Mutations in a nanobody designed against a TonB family C-terminal domain

The target was a TonB family C-terminal domain from Moraxellaceae, with the sequence: MAAGYLENFRRHVERIANQYYPSEARRNNIMGDVRLMVVISPDGYVKAIRLLESSGSAILDEAAKQSVRQSAPYGHFDEEMGELSELRIIRTWRYSDKIEVTN

The starting nanobody, numbered sequentially like the target, was: EVQLVESGGGLVQAGDSLRLSCTASGRISSDFLMAWFRQAPGKEREFVSVIYWNGGVTDYADSVRGRFSISADSAKNTVYLQMNSLKPEDTAVYYCAVQSDAVYSTGNPRRLYDHWGQGTQVTVSS

Predicted starting complex, target first:
Amino acid sequence: MAAGYLENFRRHVERIANQYYPSEARRNNIMGDVRLMVVISPDGYVKAIRLLESSGSAILDEAAKQSVRQSAPYGHFDEEMGELSELRIIRTWRYSDKIEVTN
Amino acid sequence: EVQLVESGGGLVQAGDSLRLSCTASGRISSDFLMAWFRQAPGKEREFVSVIYWNGGVTDYADSVRGRFSISADSAKNTVYLQMNSLKPEDTAVYYCAVQSDAVYSTGNPRRLYDHWGQGTQVTVSS
């Protein structure tokens, strides 16, 4: 189905997020989970980002959204996905000693 | 392996309500999305509604938004579709489906779903 596309999304976003871990959050030991819905068009651009669950920290919430924006575009949908008009992807950014992006 | 069993279909009059149930057996994760699709005679199977267990996300096709409501009882591994203000055009076989990777689409999304139930017939007479 879309499994390869979704794994590439997760890997890329996780890598970008870890490159740009907010220095203020690291200095102040600010941790938490941010859950987002990301809406992606067939050409790989972000149509929307919706905060589903805040970490309680605006710094982390915004950092998670920025990791999505900075990772775009995500590439065209694979041939097997050709009739989909969009994907709505739900993932959790866990900010701890590192950043993990999980279901 | 996940198995899905739909129930609750039947024959009703326009304006009536029905509640469909989809019970999942086997291993179910809180990361699963469960959805309802329907297929009217001579038409392709179309998206109706989806629910994400872990996060409370729900979504609906435009044709049913405001009339249908999806909910879940995780203790029973069951998803419900409450169908209100039924119209003859809602006549279809209703299918339950599961997606294990927290992703969906409202357009033409049936290829995203891994497992399907057998369906339950809903008939709405005028």

All structures and effects on binding described here were computed, not measured.

The first variant combined D to N at position 31, Y to K at position 52 and R to F at position 111. Its predicted affinity trailed far behind that of the starting design, and no reliable complex emerged. Originally, D31 in CDR1 lay against target N103, Y52 in CDR2 hydrogen-bonded to target R35 and covered I90, and R111 in CDR3 bonded to the target's E80 backbone. A lysine near R35 may have been repelled, but no single mutation could be blamed.

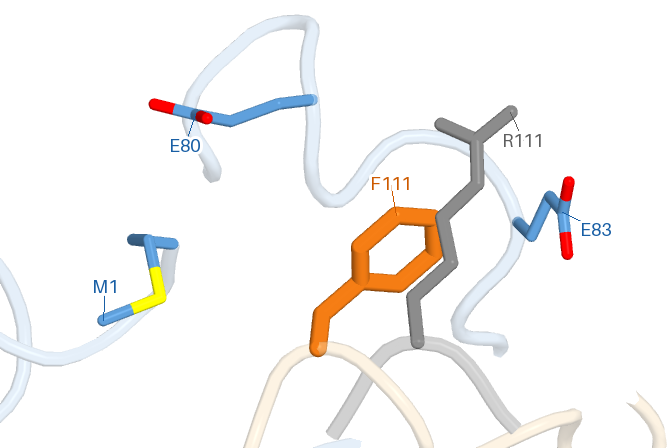
R to F at position 111 near target M1, E80 and E83, with the old side chain gray, the new one orange and target residues blue. In every panel, a dashed line is a polar contact in that particular model; only those that persist from model to model count as bonds in the text.

When D to W at position 101 was applied, modelled binding weakened sharply. In CDR3, D101 had formed a salt bridge and a backbone hydrogen bond with target R91, and a hydrogen bond with target N103. Tryptophan, bulky and uncharged, probably suited this polar site poorly, and the binder's position became uncertain.

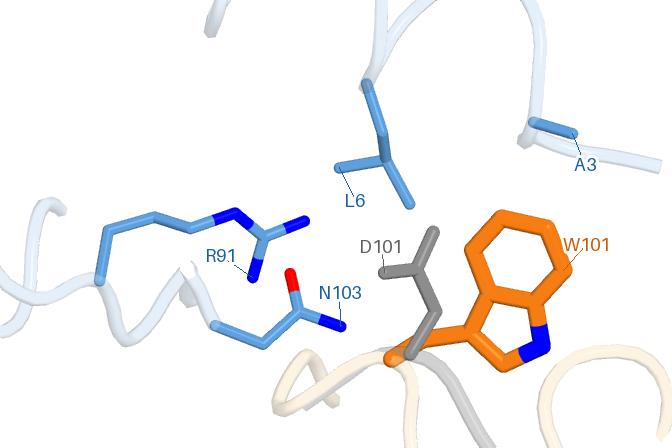
D to W at position 101, with target A3, L6, R91 and N103.

With G to P at position 107, N to Y at position 108 and R to Y at position 111, predicted binding dropped steeply. G107 and N108 had only grazed the target loop from E83 to E86. Proline may have constrained CDR3, and tyrosine lacked the charge of R111, but without a credible complex these remained conjectures.

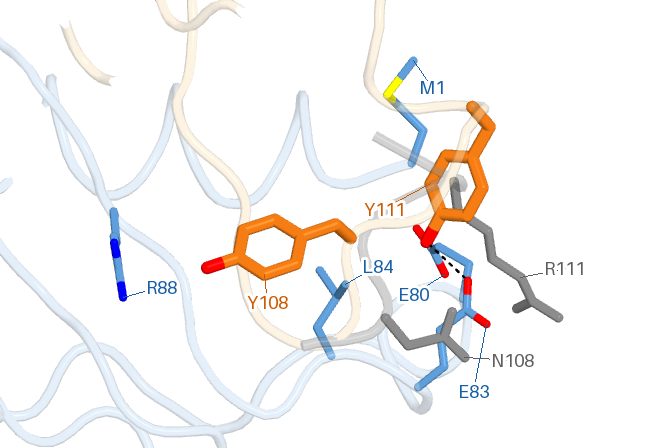
R to Y at position 111 and N to Y at position 108, with target M1, E80, E83, L84 and R88.

The next mutation was D to E at position 101. Relative to the starting design, computed affinity was greatly lowered, with no dependable binding mode. Glutamate kept the charge that had paired with target R91 but added a methylene group. Together with the tryptophan result, this suggested that the site needed a short side chain, and that charge alone was insufficient.

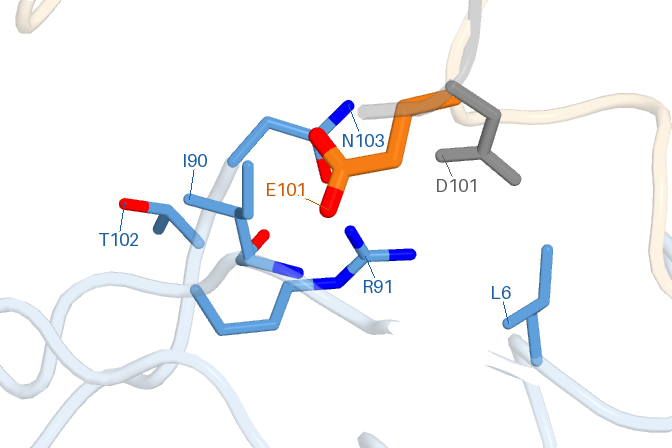
D to E at position 101, laid onto the earlier design's pose, with target L6, I90, R91, T102 and N103.

The Y to W change at position 104 seemed to hurt predicted binding badly. Y104 in CDR3 had rested on target M37 and R88 and paired with the R88 backbone. Tryptophan kept these contacts and reached target I90, while binder S100 and S105 gained contacts with target N103 and L84, respectively. The contacts did not explain the loss.

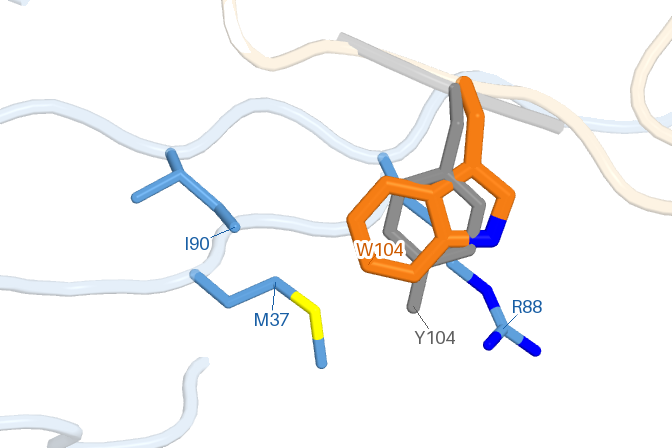
Y to W at position 104, with target M37, R88 and I90.

The predicted affinity conferred by N to Y at position 54, Y to L at position 104 and N to D at position 108 fell far short of the starting design's. No trustworthy complex formed. Binder N54 and N108 had been peripheral, near target R35 and E83, so losing the tyrosine ring over M37 and R88 was a plausible, though unisolated, cause.

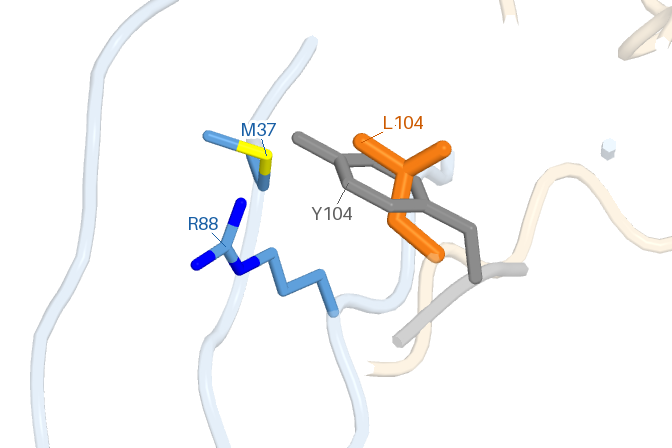
Y to L at position 104, with target M37 and R88.

When D to E at position 101, Y to Q at position 104 and L to D at position 112 were applied, binding was expected to weaken severely. The binder could not be placed reliably, as with E101 alone. The other mutations removed the ring at 104 and put a charge where L112 in CDR3 had met the target's hydrophobic L84 and L87.

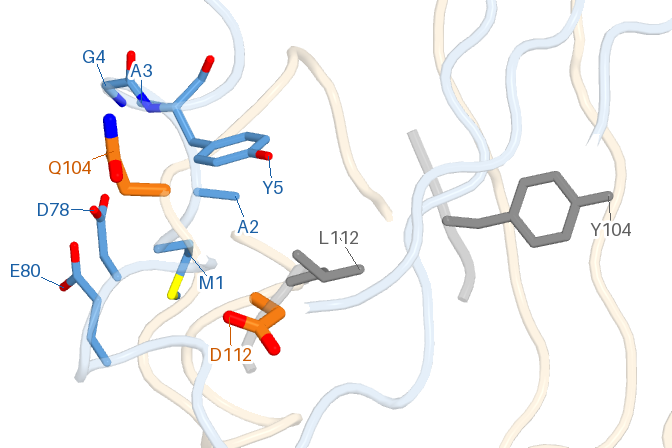
Y to Q at position 104 and L to D at position 112, laid onto the earlier design's pose, with target M1 to Y5, D78 and E80.

With Q to R at position 99, binding rose in the model. Q99 in CDR3 had made no lasting target contact, whereas arginine lightly touched target M1 and L6. Its longer reach may have extended the interface toward the target's N-terminus, although these contacts were faint. R99 was carried forward in what became the best design so far.

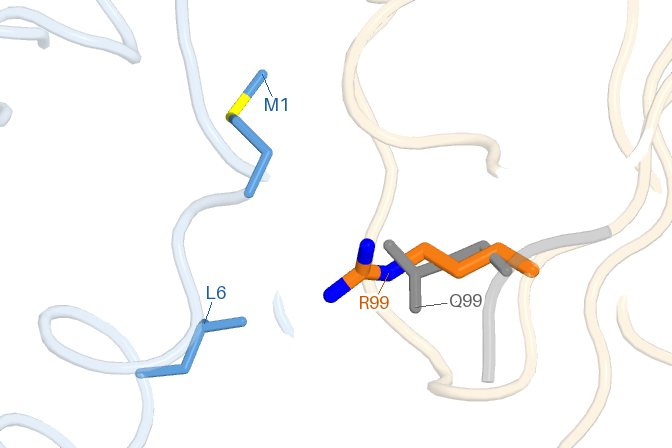
Q to R at position 99, with target M1 and L6.

Another variant carried Y to V at position 52, Y to D at position 104 and N to D at position 108. Relative to the best design so far, predicted affinity was much lowered, and no convincing complex remained. Tyrosines that had covered target I90, M37 and R88 gave way to small side chains, probably sacrificing packing, while the aspartate at 108 risked repulsion from target E83.

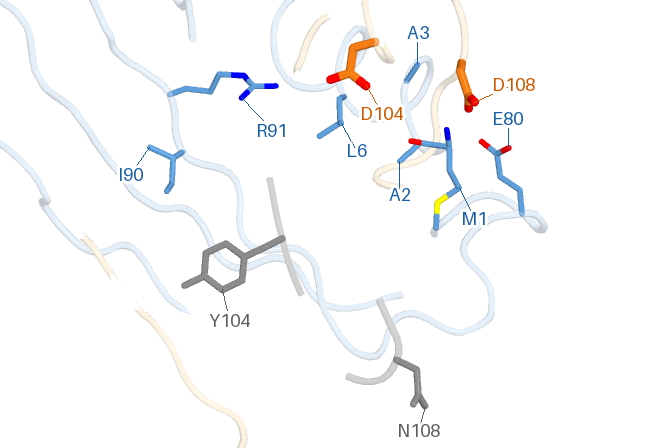
Y to D at position 104 and N to D at position 108, laid onto the earlier design's pose, with target M1 to A3, L6, E80, I90 and R91.

The R to K change at position 99 seemed to hurt computed binding. Lysine kept the positive charge but lost the light contact with target M1 and L6. Arginine's advantage therefore probably came from its length or its broad guanidinium group.

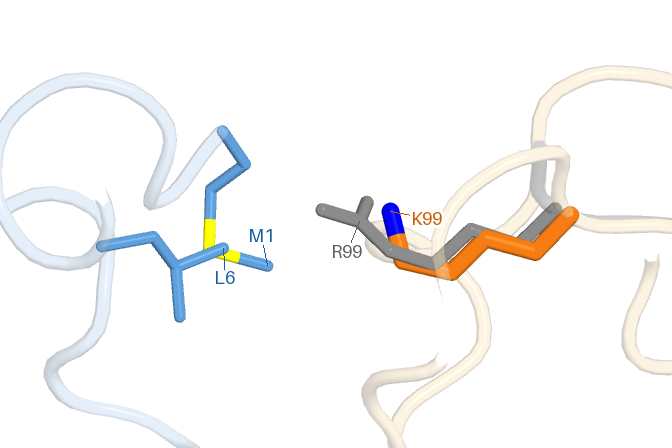
R to K at position 99, with target M1 and L6.

The modelled affinity conferred by Y to L at position 104, G to S at position 107 and R to L at position 110 lay far below that of the best design so far. Binder G107 and R110 had merely skirted the target loop around E83, while Y104 had been central. As before, a variant with L104 had no reliable binding mode, though the accompanying mutations could have contributed.

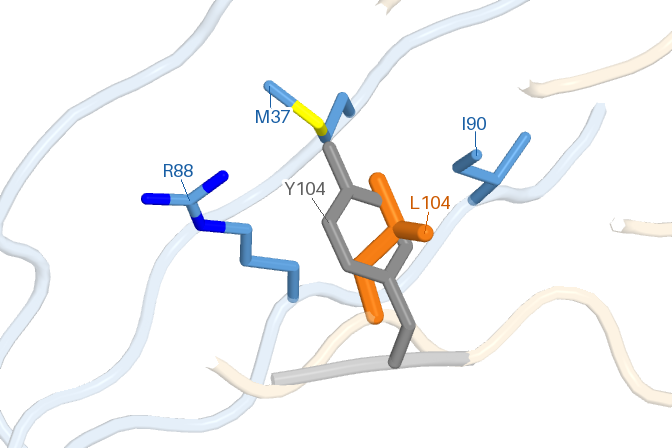
Y to L at position 104, with target M37, R88 and I90.

When L to I at position 112 was applied, predicted binding weakened greatly. Leucine had nestled against target M1, L84 and L87; isoleucine retained M1 and L84 but lost L87. Branching nearer the backbone apparently made it a poorer fit, despite equal size and similar hydrophobicity.

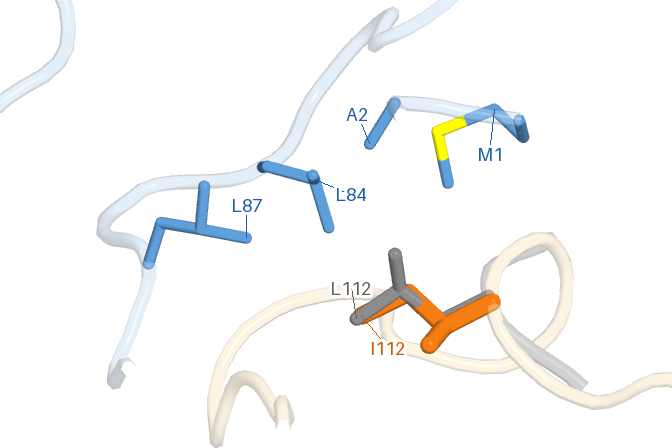
L to I at position 112, with target M1, A2, L84 and L87.

With Y to R at position 52, N to P at position 54 and N to S at position 108, binding dropped heavily in the model, leaving the complex unresolved. Arginine replaced the ring on target I90 with a positive charge near target R35, and proline may have distorted CDR2. Their effects could not be separated from that of the peripheral serine.

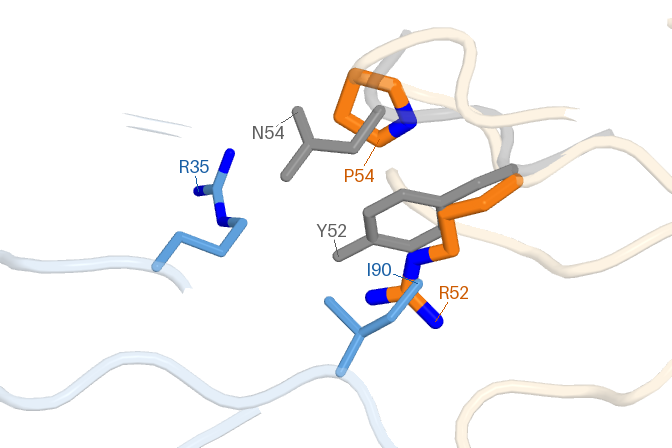
Y to R at position 52 and N to P at position 54, laid onto the earlier design's pose, with target R35 and I90.

The following variant joined N to Q at position 54, A to W at position 102 and S to K at position 105. Computed affinity was far lower than for the best design so far, with no credible complex. In CDR3, A102 had touched target I90 and paired with its backbone, and S105 had hydrogen-bonded to the target's E86 backbone. Larger side chains may have obstructed this close approach.

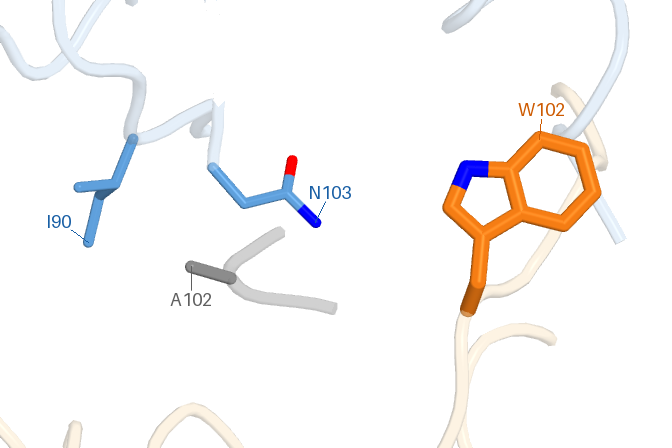
A to W at position 102, laid onto the earlier design's pose, with target I90 and N103.

Together, M to V at position 34, R to S at position 99 and G to R at position 107 seemed to hurt predicted binding. Position 34 stayed clear of the target, serine lost the reach to M1 and L6, and R107 only brushed target L84 and S85. Binder L33 gained contact with I90, but the D101 salt bridge and the Y104 contact with M37 disappeared. The decline agreed with a preference for arginine at 99, without isolating it.

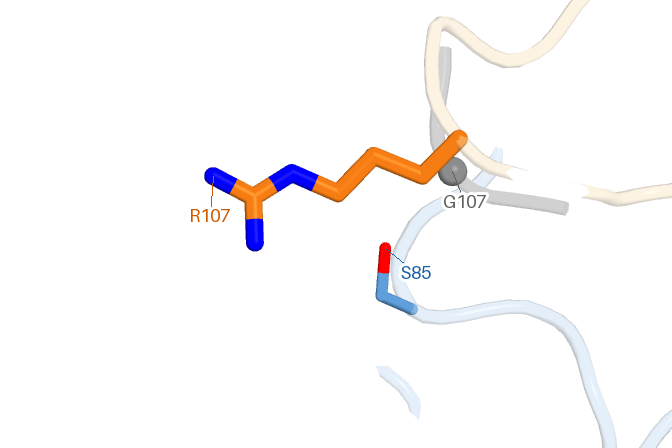
G to R at position 107, with target S85.

The predicted affinity conferred by Y to M at position 52, P to A at position 109 and R to K at position 111 exceeded that of the best design so far. Methionine preserved the hydrophobic contact with target I90, and alanine, like proline, just reached L84. K111 lay against target M1 instead of bonding to the E80 backbone. Which mutation helped was unclear, and all were carried forward.

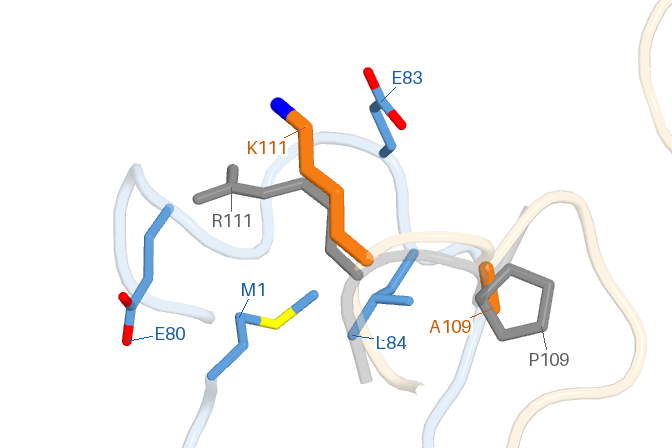
R to K at position 111 and P to A at position 109, with target M1, E80, E83 and L84.

When G to L at position 56, T to L at position 58 and A to G at position 102 were applied, modelled binding strengthened. The two CDR2 positions had lacked stable target contacts. Now L56 met target L52, while L58 covered target M37, L52 and I90 and hydrogen-bonded through its backbone to R50. G102 gave up packing against I90 but kept the backbone pairing. Binder L33 replaced V57 against I90, and D101 lost its salt bridge and its bond to target N103. Broader hydrophobic coverage probably outweighed these losses, though no mutation was tested alone. All three were retained.

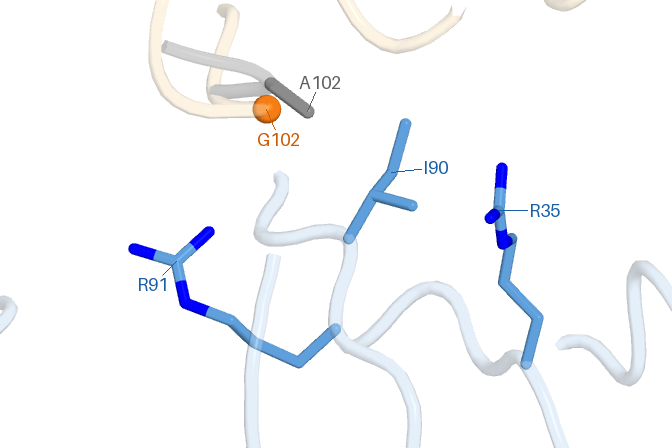
A to G at position 102, with target R35, I90 and R91.

With T to V at position 106, binding held roughly steady in the model. Valine, similar in shape, stayed against target R88 but could not hydrogen-bond to E86, and binder L58 lost contact with M37. The threonine hydroxyl thus appeared dispensable, but with no gain T106 was kept.

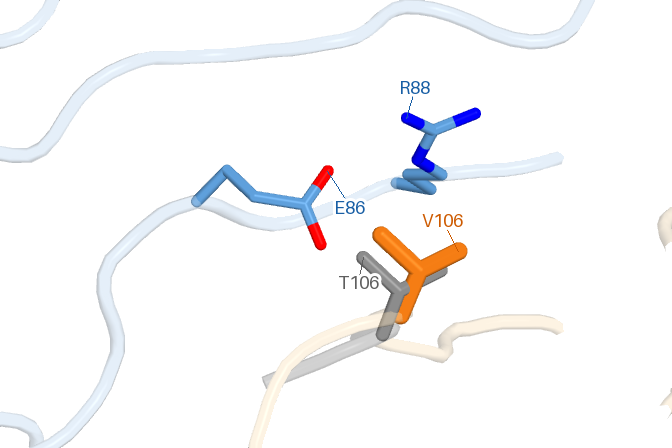
T to V at position 106, with target E86 and R88.

The best design overall carried M52, L56, L58, R99, G102, A109 and K111, and was predicted to bind far better than the start, with a confidently modelled interface. Its sequence was: EVQLVESGGGLVQAGDSLRLSCTASGRISSDFLMAWFRQAPGKEREFVSVIMWNGLVLDYADSVRGRFSISADSAKNTVYLQMNSLKPEDTAVYYCAVRSDGVYSTGNARKLYDHWGQGTQVTVSS

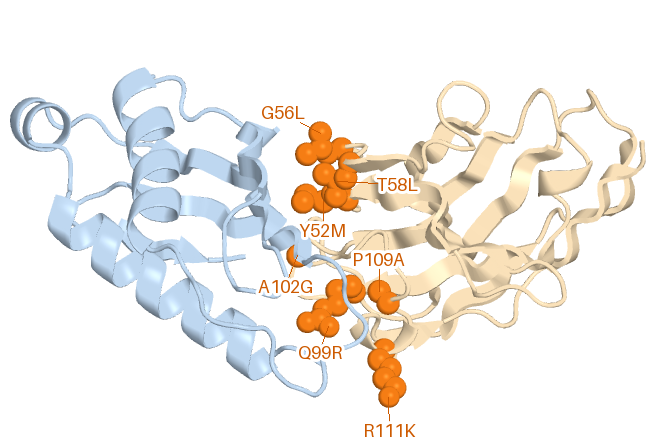
The final complex, with the target pale blue, the binder pale orange and side chains differing from the start as orange spheres.

The predictions favored a CDR3 running along the target strand from L87 to R91, with binder positions 102 and 104 pairing with the I90 and R88 backbones. This went with a small residue at 102, tyrosine at 104 and valine at 103 against target L6, L87 and I89. Leucine was preferred at 112, against target M1 and L87. Beside the CDR3 strand, the target's hydrophobic M37, L52 and I90 suited nonpolar side chains at binder positions 33, 52, 56 and 58.

Among polar residues, the predictions favored arginine at 99, which finally hydrogen-bonded to the target's M1 backbone, and aspartate at 101, even though its salt bridge did not persist. Binder D59 paired with target R88, and S105 and T106 bonded to E86, although 106 also accepted valine. The mutations to avoid were larger residues at 101, tryptophan at 104, isoleucine at 112 and lysine at 99. Positive charge at 52, bulk at 102 and nonaromatic residues at 104 also looked unfavorable, but were seen only alongside other mutations.